Side-chain swaps in a nanobody against NapF

The target is the ferredoxin-type protein NapF from Caenispirillum, possibly a single domain of it: MSGSPSLGRRRLLGLRKPDTPPPLRPPWAREDDIADRCTRCGDCLTACPEGILKVGTGGFPEVDFRNGSGECTFCGDCATACSKGVFAAPDPDSAATPPFAALVSIGASCLAEAGVMCQSCGDACPERAIRFALVRGGAPRPSLDLDACTACGACVSVCPADAIAIHPLEGAPA

The starting nanobody, numbered sequentially along its chain: QVQLQESGGGLVQAGGSLRLSCAASGSISYNTPMGWYRQAPGKQREFVAISIILLTDYAGSVKGRFTISRDNAKNTVYLQMNSLEPEDTAVYYCNVEKSLTDYWGQGTQVTVSA

This is the structural model for those sequences.
Amino acid sequence: MSGSPSLGRRRLLGLRKPDTPPPLRPPWAREDDIADRCTRCGDCLTACPEGILKVGTGGFPEVDFRNGSGECTFCGDCATACSKGVFAAPDPDSAATPPFAALVSIGASCLAEAGVMCQSCGDACPERAIRFALVRGGAPRPSLDLDACTACGACVSVCPADAIAIHPLEGAPA
Amino acid sequence: QVQLQESGGGLVQAGGSLRLSCAASGSISYNTPMGWYRQAPGKQREFVAISIILLTDYAGSVKGRFTISRDNAKNTVYLQMNSLEPEDTAVYYCNVEKSLTDYWGQGTQVTVSA
Repeated sequence: MSGSPSLGRRRLLGLRKPDTPPPLRPPWAREDDIADRCTRCGDCLTACPEGILKVGTGGFPEVDFRNGSGECTFCGDCATACSKGVFAAPDPDSAATPPFAALVSIGASCLAEAGVMCQSCGDACPERAIRFALVRGGAPRPSLDLDACTACGACVSVCPADAIAIHPLEGAPA
Repeated sequence: QVQLQESGGGLVQAGGSLRLSCAASGSISYNTPMGWYRQAPGKQREFVAISIILLTDYAGSVKGRFTISRDNAKNTVYLQMNSLEPEDTAVYYCNVEKSLTDYWGQGTQVTVSA
């Protein structure tokens, strides 16, 4: 039963849907430092070459992958532009400091799960983290390789059923 | 290719504690799913605990007694097992999911005496 670990993963993904999800912060931004140090100056928004940052609730920065290019390239320009200490130092090679503390999931509204041919998210993924398994008599079904996924957001805006969610882990209830 | 080595198993009296370790070779990152499973004699392998990024989850039978943790800098996942019961007796296996492939350790025996 090579799929044993997938049961634990599905339990986690199914149980992490709060009624009011927390906002997704720019990469390497620390939630505690947003509240304590962010002056709402907008420098991080202006610095983002992909145009994916927006003014969110309370004037604080948030990511919206439906803006601009729709993906984070992990360039670190937002962190470099911040003079207030809101960001950890960008380190895309660090195993200990994720750019986004977020979990990506493909939900039940996925057209492929309902038997409709769709591979838009796989085509858009720069890491090739979304793979499609052939099923008898049905459309290939997507599987997300969490190890390869960077939570960059490229798949979000291309999904015709809005089935892909990015679940921020900071700021969520314990 | 990932190779996993469990350690920390042994014999312990009921109510006691053990800490299992699993060292991984190869490239492991913060988003690599890592977990623990166990198999008692004559039973199917069952889920114990999983860690993905900052999230953890546990089987109902161990929740509150077992704690999974990870040290990504050392490519190591731990299982702290407290308030052990004889029903926890099993071979404990470390699991890593990489490239949609499950890698398993050889297992470490945990025996809890009454």

All structures and binding effects here are model predictions, and experiments might show something different.

Trial 1. What does p.Ser99Trp do in CDR3, where the serine's backbone hydrogen bonds to target Arg131 and Asp145?

Prediction: The variant is inferior by the score, so the parent sequence stays. The model cannot place it reliably on the target. A bulky indole may crowd the close approach that these backbone bonds require.

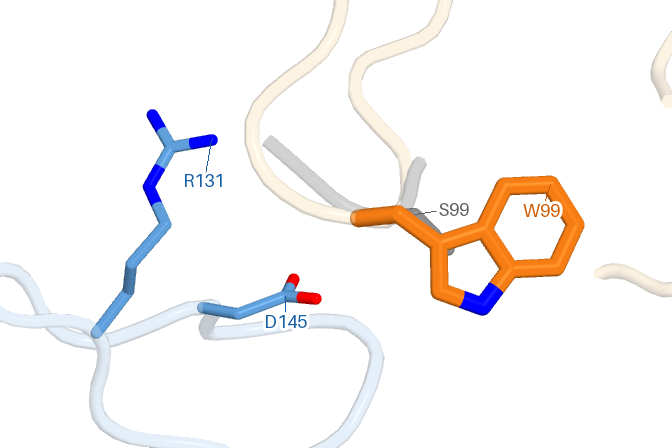
The p.Ser99Trp swap near Arg131 and Asp145, with the old side chain gray, the new one orange and target residues blue. The close-ups each come from a single predicted structure, whose polar contacts are dashed; the description keeps to bonds found in a majority of the models.

Trial 2. CDR2's Ile52 rests against target Arg9, Leu12 and Leu146. What follows from p.Ile52Arg?

Prediction: Predicted affinity decreases sharply, and the swap is dropped. No dependable binding pose emerges. A positive charge probably fits badly between hydrophobic leucines and beside another arginine.

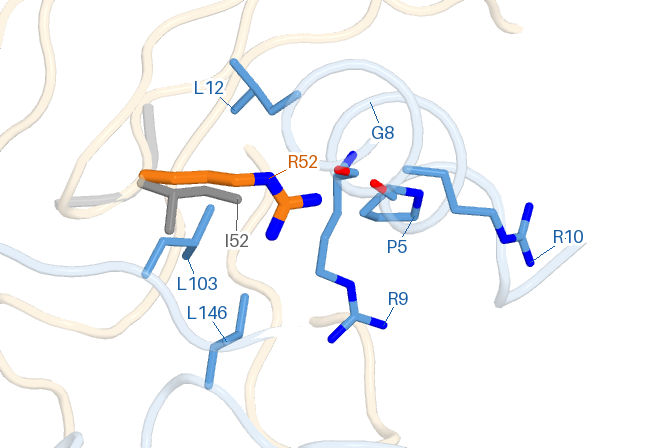
The p.Ile52Arg variant overlaid on the earlier pose, with target residues including Arg9, Leu12 and Leu146.

Trial 3. How does p.Tyr58Val fare in CDR2, where the tyrosine's backbone hydrogen bonds to target Arg11?

Prediction: The score is essentially unchanged, and Tyr58 stays. Valine makes the same backbone bond, which suggests that the ring contributes little to this contact.

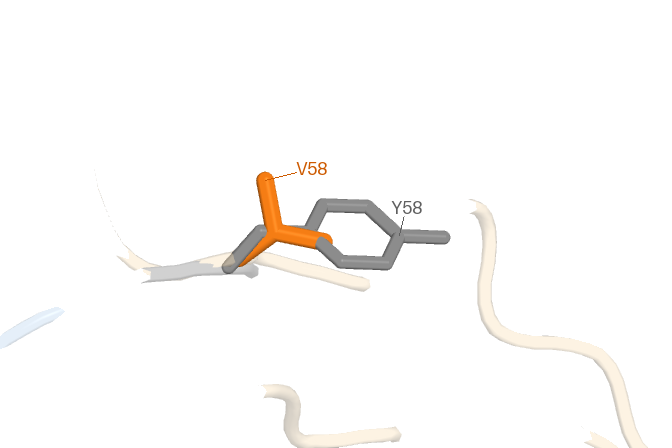
The p.Tyr58Val swap, with no target residue near enough to be drawn.

Trial 4. Ser29 in CDR1 only grazes target Asp147. What happens with p.Ser29Lys?

Prediction: Predicted affinity is higher, and this variant becomes the parent sequence. Lys29 lies against target Ala95, while binder Tyr30 adds contacts with target Ala96 and Thr97 and binder Asn72 stops packing on Ala95. No salt bridge appears for the lysine, so the benefit may come from seating CDR1 more fully along this target loop.

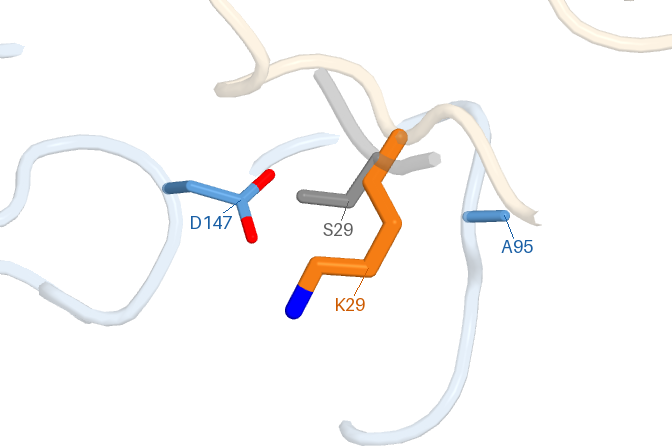
The p.Ser29Lys swap with target Ala95 and Asp147.

Trial 5. In the new parent sequence, binder Ile52 leans on target Leu146. What is the effect of p.Ile52Leu?

Prediction: Predicted affinity holds about level, and isoleucine is retained. Leucine touches target Leu12 and Leu103 instead, and binder Asp57 reaches target Leu15. Trading one hydrophobic contact for others seems to cost little here, unlike introducing arginine's charge.

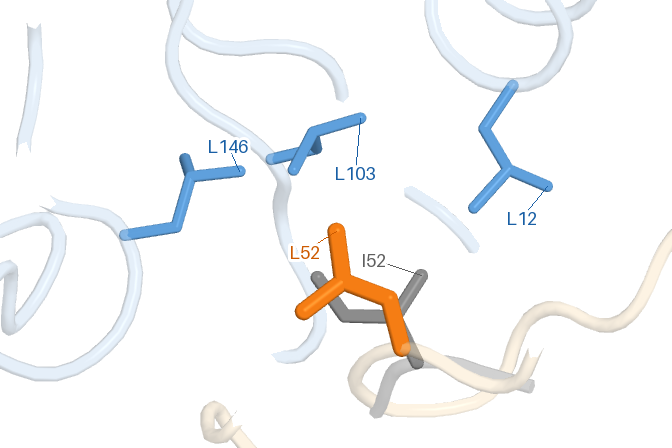
The p.Ile52Leu swap among target Leu12, Leu103 and Leu146.

Trial 6. CDR1's Tyr30 covers the target loop from Ala96 to Pro99 and shares a backbone-to-backbone hydrogen bond with Ala95. How does p.Tyr30Leu compare?

Prediction: It is inferior by the score and is set aside. Leucine touches only Ala95 and Pro98 and loses the backbone bond, although binder Lys29 picks up target Asp147. A broad aromatic face probably covers this proline-rich stretch better than a smaller, branched side chain.

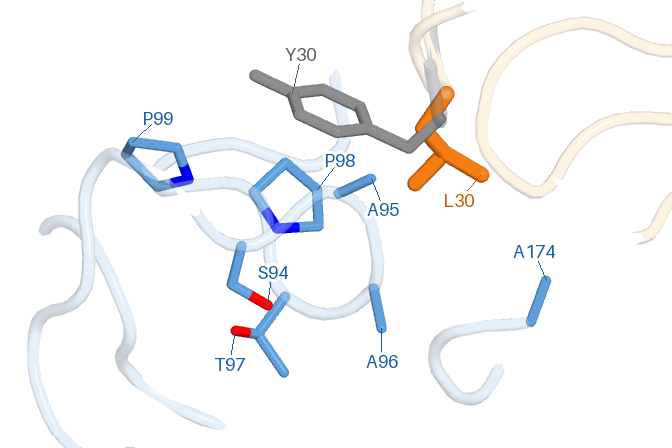
The p.Tyr30Leu swap beside the target loop from Ser94 to Pro99.

Trial 7. What comes of p.Asn31His, given that this CDR1 asparagine touches target Asp147 and hydrogen bonds to the backbone of Leu146, Asp147 and Cys149?

Prediction: Predicted affinity decreases, so Asn31 remains. Histidine keeps the bonds to Leu146 and Asp147 but misses Cys149, and binder Lys29 and Tyr30 lose their hold on target Ala95. The ring seems unable to match the compact amide's geometry and may displace its neighbors.

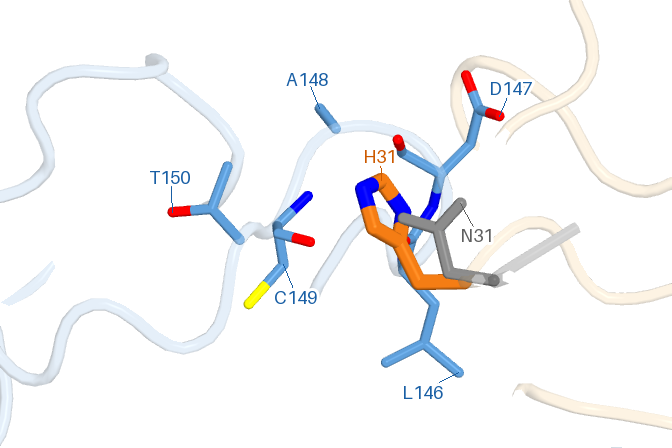
The p.Asn31His swap against target residues Leu146 through Thr150.

Trial 8. Binder Tyr30 lies along target Ala95 to Pro99, and CDR3's Lys98 forms a salt bridge with target Asp147. What does p.Tyr30Arg/p.Lys98Arg bring?

Prediction: The pair is far inferior by the score, and neither swap is kept. The modelled complex is too uncertain to read contacts from. Losing the aromatic ring is a plausible cause, given the leucine result, but arginine at 98 is not tested alone and could also contribute.

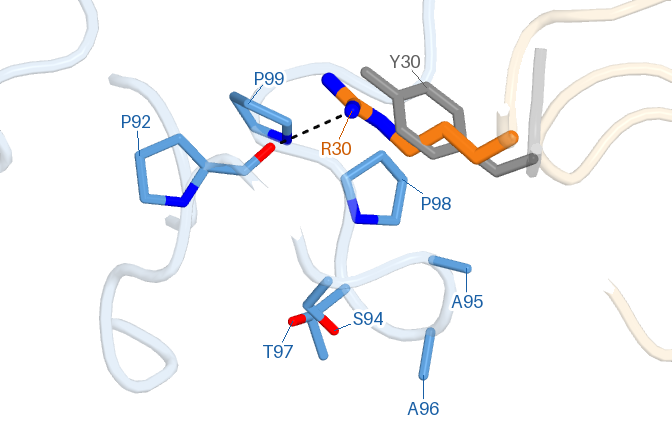
The p.Tyr30Arg swap with target residues including Ala95, Pro98 and Pro99.

Trial 9. In the parent sequence, CDR3's Glu97 makes only glancing contact with target Arg9 and Asp147. What does p.Glu97Ala do?

Prediction: Predicted affinity is lower, and the glutamate stays. Alanine touches target Leu7, and binder Pro33, Tyr37 and Gln44 gain contacts near the target's N-terminus. These gains do not explain the decline. Attraction to Arg9 may matter, since Glu97 forms a salt bridge with it in the starting model.

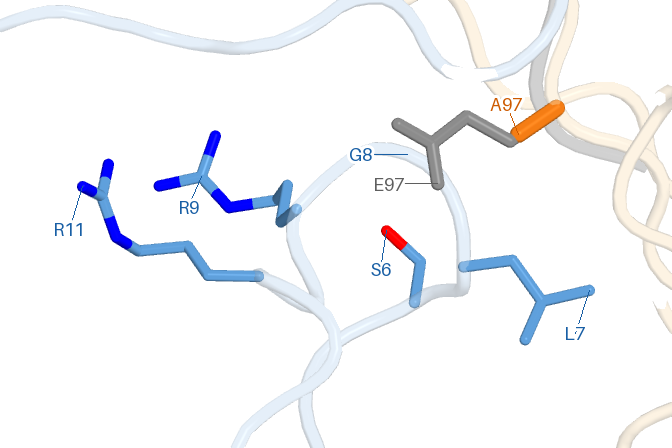
The p.Glu97Ala swap near target Leu7, Arg9 and Arg11.

Trial 10. Binder Asn31 hydrogen bonds to the target backbone at Leu146, Asp147 and Cys149. How does p.Asn31Phe turn out?

Prediction: Predicted affinity decreases steeply, leaving the parent sequence as it is. The model finds no convincing arrangement for the complex. Phenylalanine adds bulk and has no side-chain hydrogen bonding group, which may be why it fares even worse than histidine.

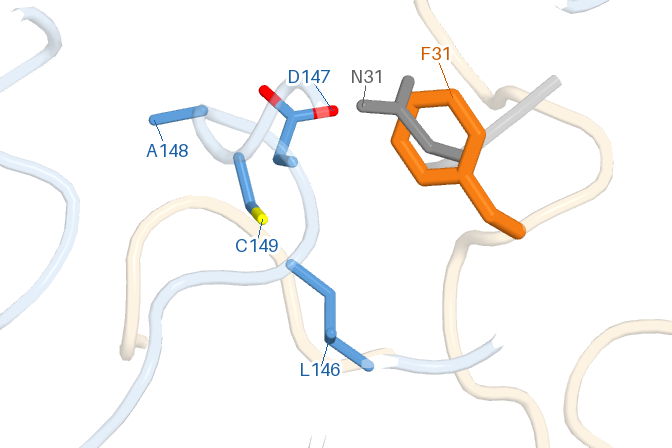
The p.Asn31Phe swap beside target Leu146, Asp147, Ala148 and Cys149.

Trial 11. Pro33 in CDR1 and Ile52 in CDR2 both contact target Leu146. What is the result of p.Pro33Val/p.Ile52Leu?

Prediction: The score hardly moves, and the pair is not adopted. Val33 touches target Gly8 as well as Leu146, and Leu52 shifts to Leu12. Meanwhile binder Thr32 stops packing on target Asp147, and binder Ile53 leaves target Leu103. Since Leu52 alone is about neutral, valine appears tolerated in this combination.

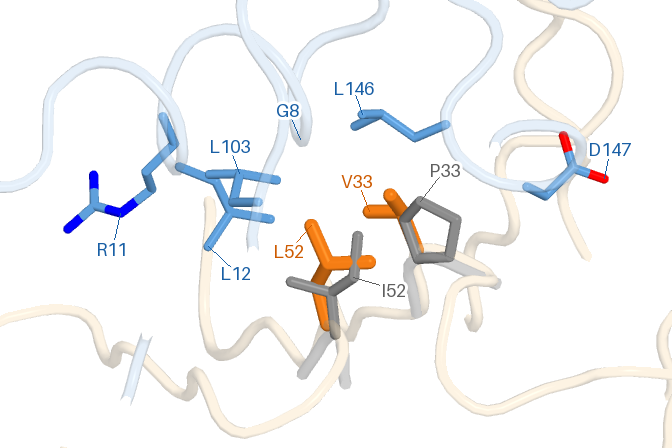
The p.Pro33Val/p.Ile52Leu swaps with target residues including Gly8, Leu12 and Leu146.

Trial 12. CDR1's Thr32 sits against target Asp147 and hydrogen bonds to it. What happens with p.Thr32Lys?

Prediction: Predicted affinity is much lower, and threonine is retained. No trustworthy pose is obtained. Although lysine's charge complements aspartate, its long side chain may not fit where binder Asn31 and Lys98 already gather around Asp147.

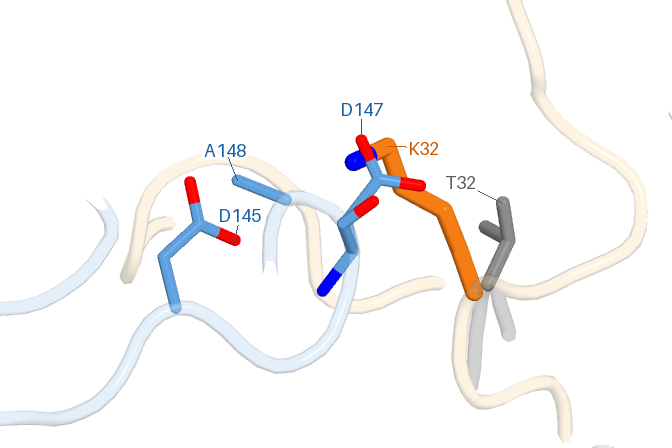
The p.Thr32Lys variant overlaid on the earlier pose, with target Asp145, Asp147 and Ala148.

Trial 13. What does p.Leu100Val do in CDR3, where leucine spans target Arg131, Ser143 and Asp145?

Prediction: The variant is inferior by the score, so Leu100 stays. Valine keeps Ser143 and Asp145 but loses Arg131, and binder Leu54 parts from target Leu169. The shorter side chain probably cannot reach across this surface.

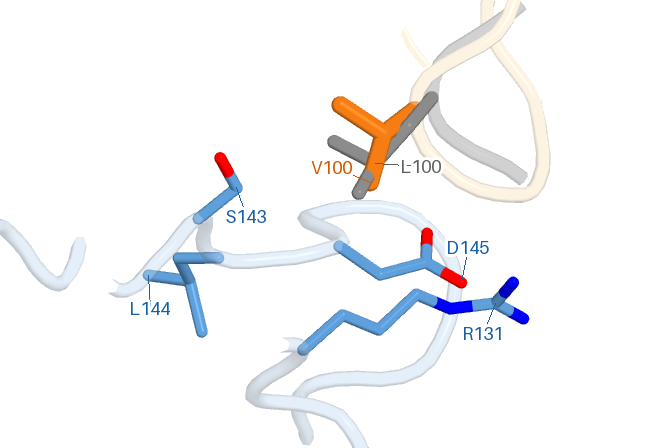
The p.Leu100Val swap near target Arg131, Ser143, Leu144 and Asp145.

Trial 14. With binder Tyr30 along target Ala95 to Pro99 and binder Pro33 on target Leu146, how does p.Tyr30Trp/p.Pro33Val fare?

Prediction: Predicted affinity decreases, and both swaps are discarded. Trp30 preserves the loop contacts and backbone bond while adding packing on Ala95, and Val33 still touches Leu146. Binder Thr32 stops packing on target Asp147, but that also happens in trial 11 without a penalty. The contacts offer no clear explanation, and neither swap can be singled out.

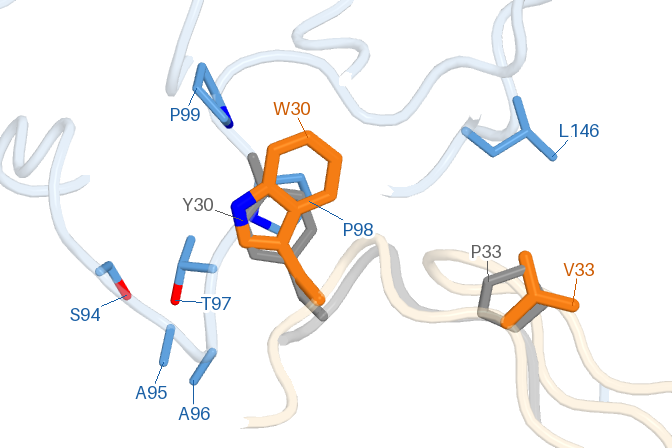
The p.Tyr30Trp/p.Pro33Val swaps with target Ser94 through Pro99 and Leu146.

Trial 15. CDR2's Leu54 contacts target Ala101 and Leu169. What follows from p.Leu54Thr?

Prediction: This variant is superior by the score and becomes the parent sequence. Threonine merely brushes Leu169, and binder Ile53 loses target Leu103, so the contacts do not account for the gain. A smaller, more polar residue may simply suit this spot in the loop.

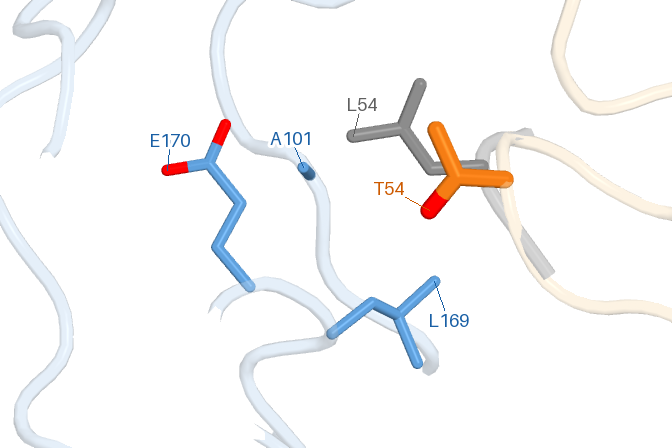
The p.Leu54Thr swap near target Ala101, Leu169 and Glu170.

Trial 16. In this parent sequence, binder Tyr30 still covers target Ala95 to Pro99, and binder Pro33 touches target Leu146. What does p.Tyr30Trp/p.Pro33Leu do?

Prediction: Predicted affinity increases, and both swaps are carried forward. Trp30 keeps the loop contacts, adds a hydrogen bond to the backbone of target Ser94 and reaches Thr150. Leu33 touches target Gly8 and Arg9 as well as Leu146. Binder Ile53 regains target Leu103, while binder Thr32 lets go of target Asp147. Fuller packing is a likely reason, but this variant differs from trial 14 at both 33 and 54, so no single swap earns the credit.

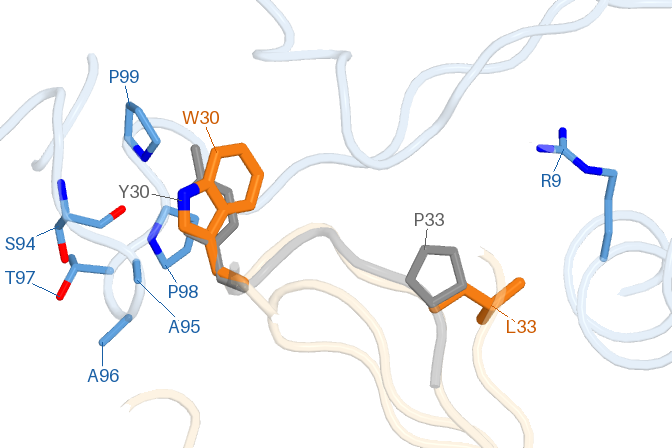
The p.Tyr30Trp/p.Pro33Leu swaps with target Arg9 and Ser94 through Pro99.

The best design overall carries p.Ser29Lys/p.Tyr30Trp/p.Pro33Leu/p.Leu54Thr, with a confidently modelled interface and far higher predicted affinity than the start: QVQLQESGGGLVQAGGSLRLSCAASGSIKWNTLMGWYRQAPGKQREFVAISIITLTDYAGSVKGRFTISRDNAKNTVYLQMNSLEPEDTAVYYCNVEKSLTDYWGQGTQVTVSA

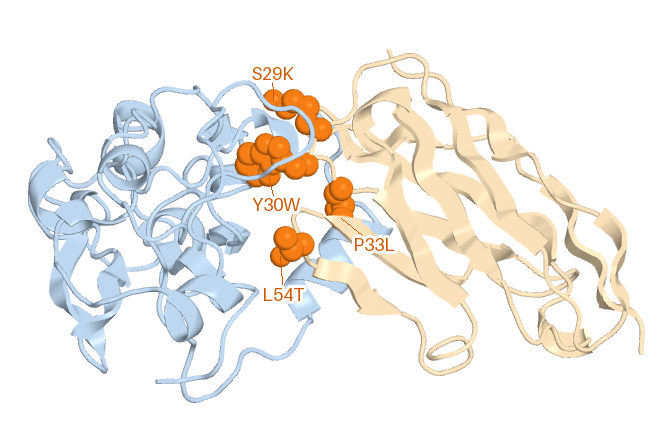
The final complex, with the target pale blue, the binder pale orange and side chains that differ from the start as orange spheres.

What does this target want from a binder?

In CDR1, the predictions favor an aromatic ring at 30 over the target's Ala95 to Pro99 loop, with lysine beside it at 29. Tryptophan at 30 comes out ahead only in the design that also has Leu33 and Thr54. Position 31 is best served by asparagine, whose small amide bonds to the target backbone at Leu146, Asp147 and Cys149.

In CDR2, they favor isoleucine or leucine at 52 facing the target's leucines, and threonine over leucine at 54. Binder Ile50, Ile53 and Leu55 extend the hydrophobic contact, and Asp57 pairs with target Arg11, though these positions are untested.

In CDR3, the favored model has Glu97 opposite target Arg9, Lys98 opposite target Asp147, a small serine at 99, and a leucine at 100 long enough to reach target Arg131.

The predictions argue against rings at 31, tryptophan at 99, lysine at 32, arginine at 52, the paired arginines at 30 and 98, and smaller side chains at 30, 97 or 100.